Interviewer: We start with a nanobody facing a DUF3833 domain-containing protein from Gammaproteobacteria.

The target sequence is: MVQDYTEKQTRRFEVDIVGTVEGKELTLVEDFVFDDGELDQRIWVITKLADGTYQGKADDIIGVATGKEVGNALQWQYDFELKMDDSTITVSFDDWLYRQDEMHVFNLTKIKKFGIEVGTITLFFQRQ

The starting nanobody is: EVQLVESGGGLVQAGGSLRLSCVASGISLEDRVLAWYRQPPGNERDWVATISDDEKFYADSVKGRFTVSRDNAKNTLYLQMNSLEPEDTATYYCWDIQNNIWGQGTLVTVSS

Folding the sequences together gives this model.
């Protein structure tokens, strides 16, 4: 379940992710299907840095996403540009991936505006 | 100090039911991502169920038989296990995923 606090609405979606590795770059193609039939796609390009942390880029991300391993979790921090009717707002994503087992990952993202949590995204990934 | 303590395990006949509890101290379970795992004798820990807010996720082997839930007033995570099978025999653990804190486990034995 994905919640958007702009009107306390819940928007559900499914996402299919296909990853390819080329050298030190991991490309993730995310294809979204929302419960109202809307389709969207996001492409991440992720690089592992020498210090063991990660950087990621995507078209709708402002700047560079930074990622790090914390125990059995992978934590990402990035800014995301939300498009509203005729305006755009910037929110921060505190994005956590928790390994459940070798085939399952739980993803919890907290969406923040000015340091205040305004929404969450919950995803459950199953390896195919 | 943060602790998770499981209880409710025991011996039950196949087809029976048990309700496991996981009581937290030192932290509030409200709004946390919590999971149940089980370790069959001589085997690795297997994921059973995860709860985040009102979203619940289950391993295929327990779907339709097990229900995870949370009672925030009692600071307790539950696992309702119905239609138990001998293959469900295991030590069951609760896990606070975000803090990487495990309970000590409660043994469930399902006899045929």
């Amino acid at each position: 379940m994905v919640q958007d606090y702009t009107e306390k609405q819940t928007r559900r979606f499914e996402v299919d992710i296909v990853g390819t590795v080329e050298g030190k770059e991991l490309t993730l193609v995310e294809d979204f299907v929302f419960d109202d039939g809307e389709l969207d796609q996001r492409i991440w390009v992720i690089t592992k840095l020498a210090d063991g942390t990660y950087q990621g880029k995507a078209d709708d991300i402002i700047g560079v996403a930074t990622g790090k391993e914390v125990g059995n979790a992978l934590q990402w921090q990035y800014d995301f540009e939300l498009k509203m009717d005729d305006s755009t707002i910037t929110v921060s994503f505190d994005d956590w991936l928790y390994r459940q087992d070798e085939m399952h990952v739980f993803n919890l993202t907290k969406i923040k505006k000015f340091g205040i949590e305004v929404g969450t995204i919950t995803l459950f990934f199953q390896r195919q | 100090e943060v602790q998770l303590v499981e209880s409710g395990g025991g011996l039950v006949q196949a087809g029976g039911s048990l309700r496991l509890s996981c009581v937290a101290s030192g932290i509030s379970l409200e709004d946390r991502v919590l999971a149940w795992y089980r370790q069959p004798p001589g085997n690795e820990r297997d994921w059973v169920a995860t709860i985040s807010d009102d979203e619940k996720f289950y391993a295929d082997s327990v779907k339709g038989r097990f229900t995870v839930s949370r009672d925030n007033a009692k600071n307790t995570l539950y696992l309702q296990m119905n239609s138990l099978e001998p293959e469900d025999t295991a030590t069951y653990y609760c896990w606070d995923i975000q803090n990487n804190i495990w309970g000590q486990g409660t043994l469930v034995t399902v006899s045929s």

How does it sit?

Designer: Mostly against the target's strands. Every structure and outcome here is computed, and none is measured. Numbering runs sequentially along each chain, without an antibody scheme.

The binder's Val33 in CDR1 and Ser52 and Phe57 in CDR2 gather around target Phe106, while its Glu55 forms a salt bridge with Arg12. Framework residue Trp47 lies against target Gln100, His104 and Phe124, and the binder's Tyr37 and Thr50 hydrogen-bond to that glutamine's backbone and to the residue itself, respectively. In CDR3, Ile97 and Gln98 rest on target Tyr98. This design is our template, the one each variant is built from and compared with until another does better.

Interviewer: What happens with threonine 50 to alanine plus glutamate 55 to aspartate?

Designer: Thr50 hydrogen-bonds to target Gln100, and Glu55 pairs with target Arg12. Predicted binding is reduced, and the variant has no reliable placement. Alanine lacks the hydroxyl and aspartate has less reach, so either change could be responsible. The template stays.

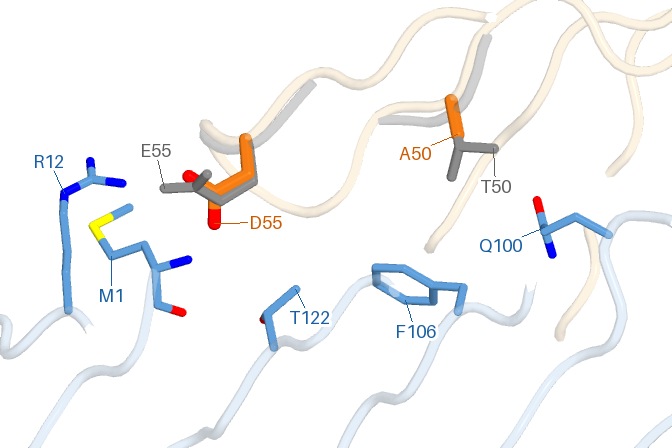
Threonine 50 to alanine and glutamate 55 to aspartate, overlaid on the template's pose near target Gln100 and Arg12, with old side chains gray, new ones orange and target residues blue. These views use one predicted model apiece and draw its polar contacts as dashes; only those that persist from model to model count as bonds in the text.

Interviewer: And serine 52 to aspartate with phenylalanine 57 to histidine?

Designer: Both touch target Phe106, and Phe57 also meets Thr122 and Phe124. Predicted binding is about unchanged, so neither is kept. The pose shifts: Asp52 hydrogen-bonds to target Thr122, His57 retains Phe124, and binder Asp53 pairs with Arg12. Among the contacts lost are Thr50's bond to target Gln100 and Ile97's packing on Tyr98. Gains and losses seem to cancel.

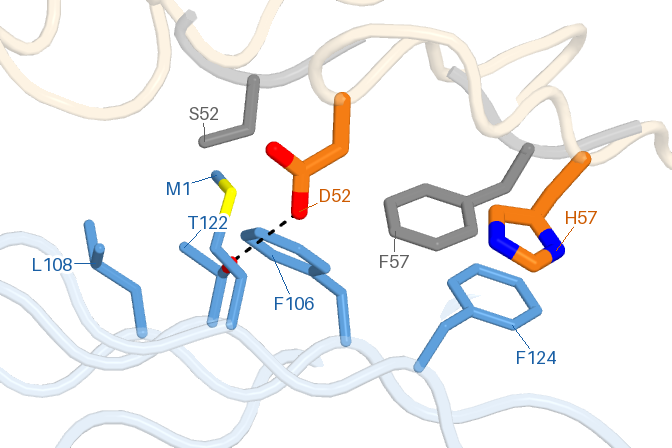
Serine 52 to aspartate and phenylalanine 57 to histidine, with target Phe106, Thr122 and Phe124.

Interviewer: How about phenylalanine 57 to leucine and glutamine 98 to isoleucine?

Designer: Phe57 covers target Phe106, Thr122 and Phe124, and Gln98 leans on target Tyr98. The pair is a predicted loss, with no convincing complex. Leucine may be a poor substitute for a flat ring among aromatics, though isoleucine could equally be at fault.

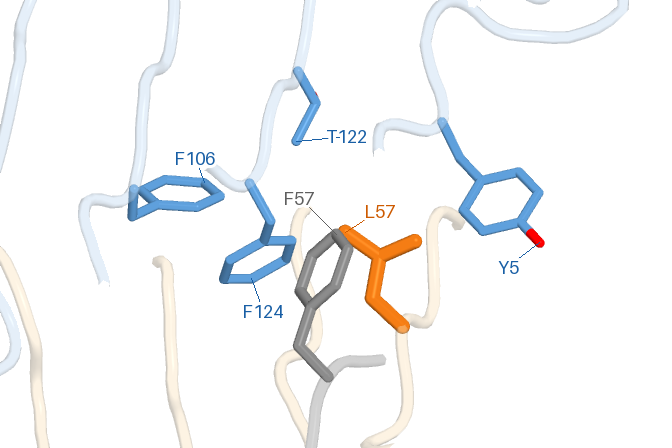
Phenylalanine 57 to leucine, near target Phe106, Thr122 and Phe124.

Interviewer: What of serine 52 to proline and asparagine 100 to lysine?

Designer: Ser52 sits against target Phe106, while Asn100 only grazes target Asn72. This variant is predicted to bind more weakly, and its position is uncertain. Proline might distort CDR2, or lysine might suit its surroundings badly; the pair cannot tell us which.

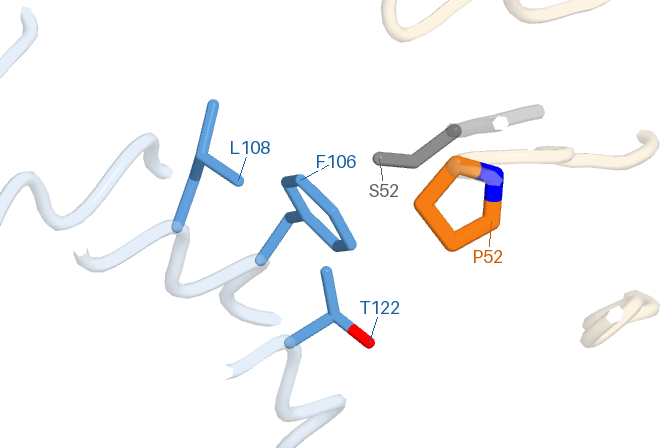
Serine 52 to proline, beside target Phe106, Leu108 and Thr122.

Interviewer: Take isoleucine 97 to asparagine by itself.

Designer: Ile97 packs against target Tyr98. The variant is a poorer predicted binder and finds no dependable pose. In this template, losing hydrophobic contact with the ring probably costs more than an amide returns. We still have the starting design.

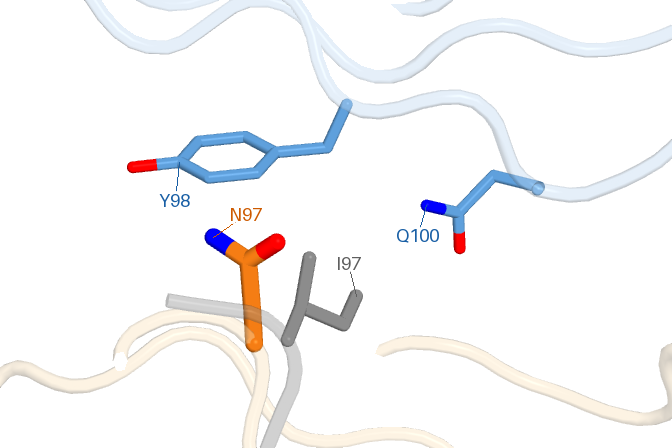
Isoleucine 97 to asparagine, overlaid on the template's pose by target Tyr98 and Gln100.

Interviewer: And isoleucine 97 to asparagine together with asparagine 100 to tyrosine?

Designer: Again the old residues rest on target Tyr98 and brush target Asn72. This is a large predicted gain, and the variant becomes the template. The binder's Tyr100 lies against target Val70, Gly71 and Asn72 and hydrogen-bonds to the backbone of Val70. Asn97 still touches Tyr98 and adds a bond to target Gln100.

The tyrosine is all that separates this from the previous variant, so it likely anchors CDR3, its ring covering the target's loop. Whether Asn97 helps or is merely tolerated remains open.

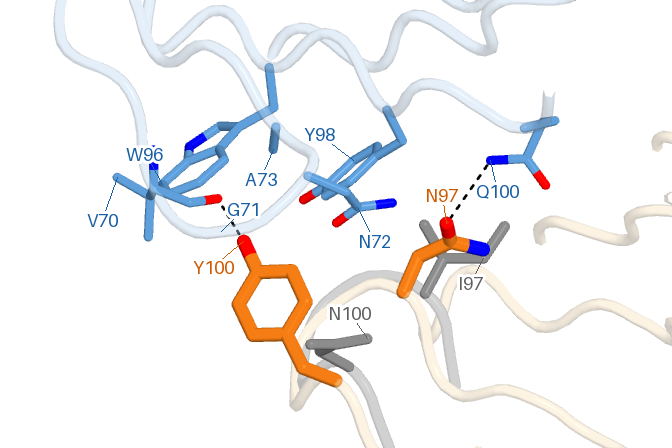
Isoleucine 97 to asparagine and asparagine 100 to tyrosine, with target Val70, Gly71, Asn72, Tyr98 and Gln100.

Interviewer: What does phenylalanine 57 to tyrosine do?

Designer: In this template Phe57 meets target Phe106 and Phe124. Predicted binding is essentially unchanged. Tyrosine touches the same residues and its hydroxyl appears to add nothing, so phenylalanine stays.

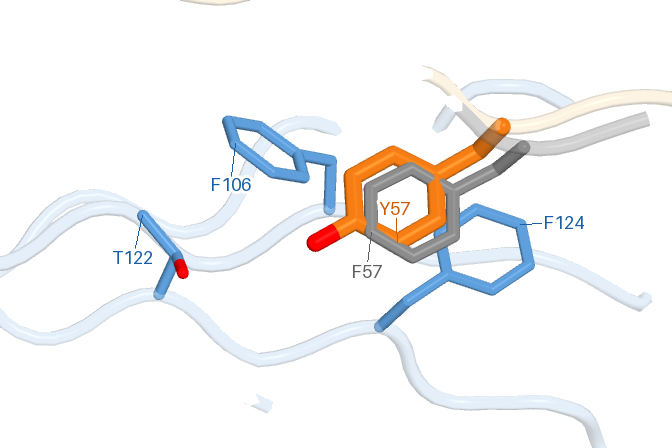
Phenylalanine 57 to tyrosine, beside target Phe106 and Phe124.

Interviewer: And phenylalanine 57 to tryptophan with glutamine 98 to valine?

Designer: The old residues contact those two target phenylalanines and target Tyr98, respectively. Predicted binding is sharply reduced, leaving no trustworthy arrangement. The double ring may be too bulky, or valine too short to lie along Tyr98.

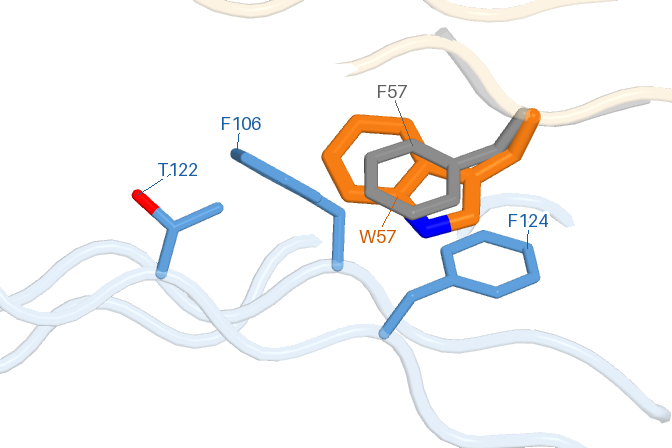
Phenylalanine 57 to tryptophan, overlaid on the template's pose near target Phe106, Thr122 and Phe124.

Interviewer: What about serine 52 to tyrosine?

Designer: Ser52 touches just target Phe106. The variant is predicted to bind much more tightly, and it takes over as the template. Tyr52 spreads across target Phe106, Leu108 and Thr122 and hydrogen-bonds to Lys110. Binder Asp31 gains a salt bridge to that lysine, although Tyr37 stops packing on target Gln100. Tyrosine seems to fit because its ring covers hydrophobic surface that serine leaves open, while its hydroxyl reaches a polar partner.

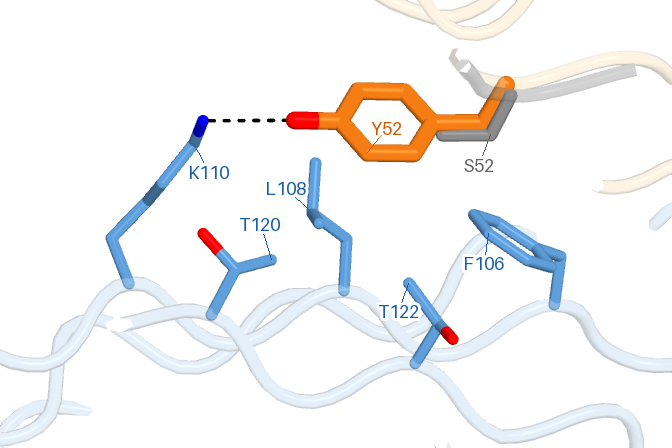
Serine 52 to tyrosine, with target Phe106, Leu108, Lys110 and Thr122.

Interviewer: How do valine 33 to alanine and glutamine 98 to phenylalanine fare?

Designer: Val33 now touches target Tyr98 and Phe106, and Gln98 also sits on Tyr98. Together they give a predicted loss. Phe98 reaches target Leu108 as well as Tyr98, but Ala33 keeps only Phe106, and the binder's Asp31 loses its salt bridge. Extra contact in one place apparently fails to repay the losses elsewhere.

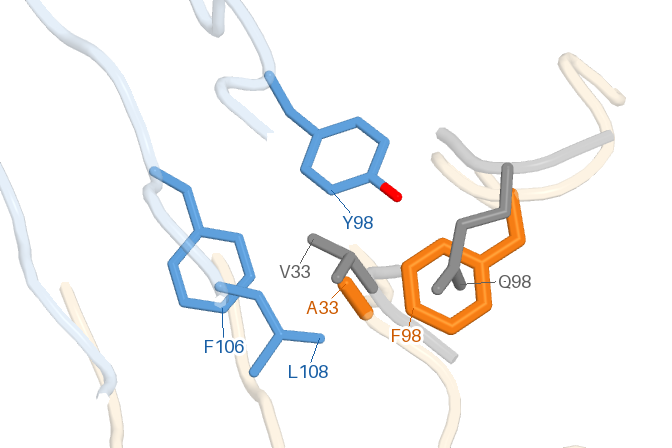
Valine 33 to alanine and glutamine 98 to phenylalanine, with target Tyr98, Phe106 and Leu108.

Interviewer: Consider tyrosine 52 to isoleucine and tyrosine 100 to serine.

Designer: Tyr52 spans target Phe106, Leu108, Thr122 and Lys110, and Tyr100 holds target Val70 through Asn72. The result is a far poorer predicted binder with no well-defined pose. Both rings go at once, which fits their being anchors without showing which matters more.

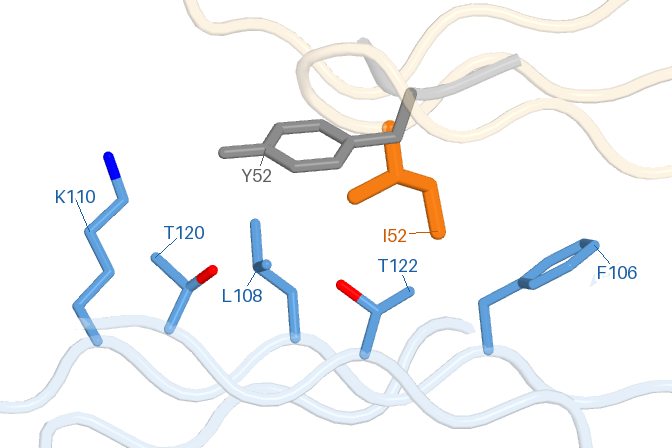
Tyrosine 52 to isoleucine, near target Phe106, Leu108, Lys110 and Thr122.

Interviewer: And lysine 56 to threonine with phenylalanine 57 to tyrosine?

Designer: Lys56 has no consistent target contact, and Phe57 rests on target Phe106 and Phe124. Predicted binding stays about level, as does the choice of template. Thr56 also finds no lasting partner, and Tyr57 keeps the same packing. Binder Glu55 picks up a hydrogen bond to target Thr122, with no evident benefit.

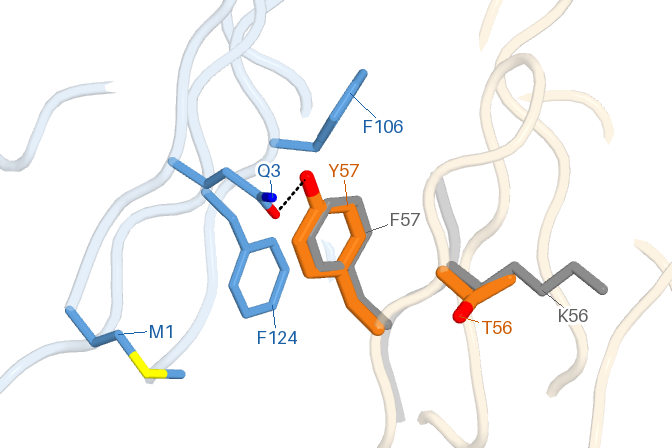
Lysine 56 to threonine and phenylalanine 57 to tyrosine, with target Gln3, Phe106 and Phe124.

Interviewer: What comes of glutamate 55 to leucine?

Designer: In the current template, Glu55 only skims target Gln3, Arg12 and Thr122. Predicted binding is practically unchanged, and the change is not adopted. Leu55 packs against Thr122. The starting salt bridge is already absent, which probably explains why the charge is dispensable.

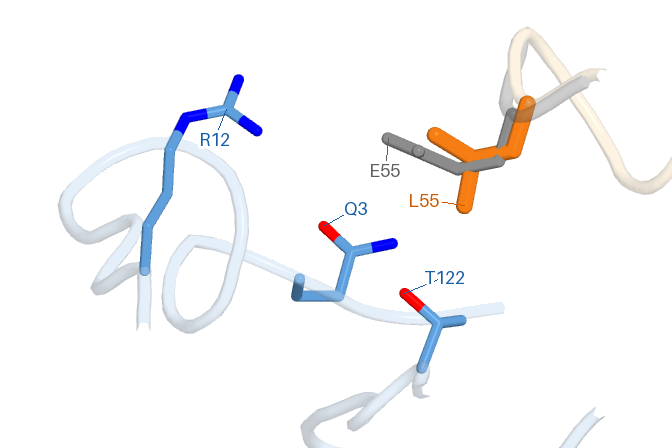
Glutamate 55 to leucine, with target Gln3, Arg12 and Thr122.

Interviewer: How about aspartate 31 to glutamate and tyrosine 52 to glycine?

Designer: Both old residues engage target Lys110, and Tyr52 also covers Phe106, Leu108 and Thr122. The predicted loss is large. Glu31 hardly reaches the lysine and Gly52 hardly meets Phe106. New packing by binder Thr50 on Phe106 and Glu55 on Thr122 does not compensate. The missing ring is the likelier cause, though the changes come together.

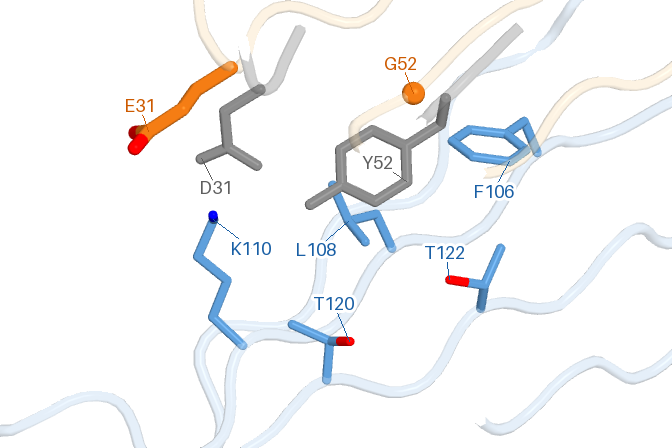
Aspartate 31 to glutamate and tyrosine 52 to glycine, with target Phe106, Leu108, Lys110 and Thr122.

Interviewer: And tyrosine 52 to tryptophan with aspartate 53 to glycine?

Designer: Tyr52 has the same contacts, from target Phe106 to Lys110, while Asp53 makes no regular contact. This variant is predicted to bind far more weakly and cannot be placed with confidence. Tryptophan is larger and lacks the hydroxyl, but glycine could also loosen CDR2.

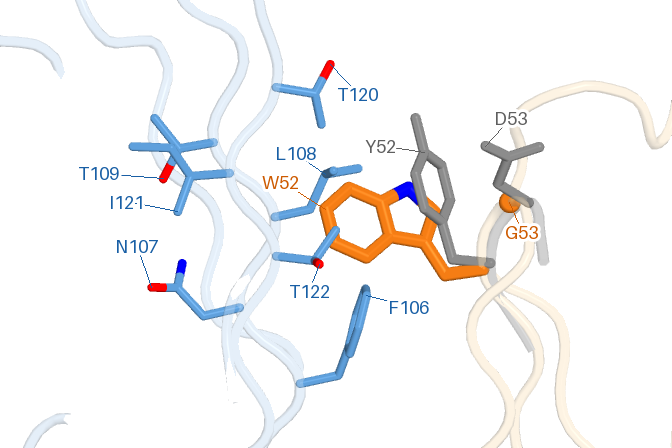
Tyrosine 52 to tryptophan and aspartate 53 to glycine, overlaid on the template's pose near target Phe106, Leu108 and Thr122.

Interviewer: What about threonine 50 to tryptophan and phenylalanine 57 to tyrosine?

Designer: Thr50 both packs against and hydrogen-bonds to target Gln100, and Phe57 lies on target Phe106 and Phe124. Predicted binding is greatly reduced, and no credible pose emerges. Since Tyr57 is tolerated in other variants, suspicion falls on Trp50, which probably crowds the spot and forfeits the hydroxyl's bond.

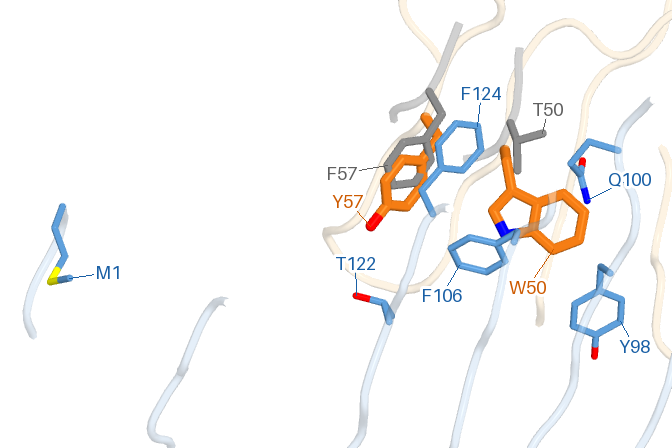
Threonine 50 to tryptophan and phenylalanine 57 to tyrosine, overlaid on the template's pose near target Gln100, Phe106 and Phe124.

Interviewer: Which design comes out best overall?

Designer: The template carrying serine 52 to tyrosine, isoleucine 97 to asparagine and asparagine 100 to tyrosine. It is a far better predicted binder than the start, though its modelled interface is only moderately confident.

Its sequence is: EVQLVESGGGLVQAGGSLRLSCVASGISLEDRVLAWYRQPPGNERDWVATIYDDEKFYADSVKGRFTVSRDNAKNTLYLQMNSLEPEDTATYYCWDNQNYIWGQGTLVTVSS

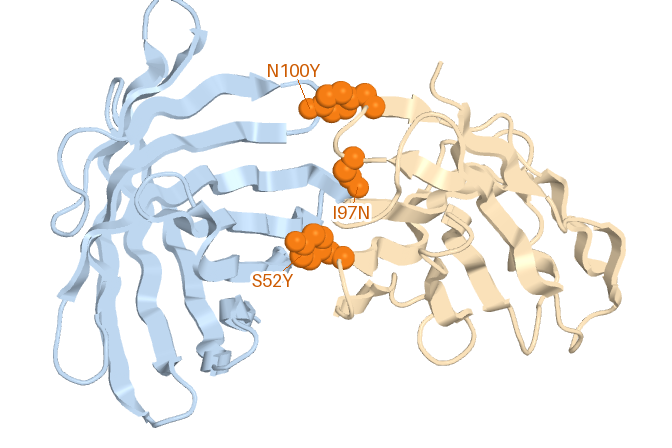
The whole final complex, with the target pale blue, the binder pale orange and side chains that differ from the start as orange spheres.

Interviewer: So what does this target want from a binder?

Designer: The predictions favor two tyrosines that combine packing with a hydrogen bond. One, at binder position 52, covers target Phe106, Leu108 and Thr122 and reaches Lys110, with binder Asp31 alongside. The other, at position 100, lies on target Val70 through Asn72.

Between them, the favored design surrounds target Gln100 with Tyr37, Trp47, a small polar Thr50 and Asn97, and sets Val33 and Gln98 against target Tyr98. Position 57 takes phenylalanine or tyrosine against target Phe106 and Phe124, while 55 and 56 look permissive.

The predictions argue against Asn97 without the binder's Tyr100, and against giving up either tyrosine. They also disfavor tryptophan at 50, 52 or 57 and hydrophobic replacements for Gln98, though those warnings all rest on paired changes.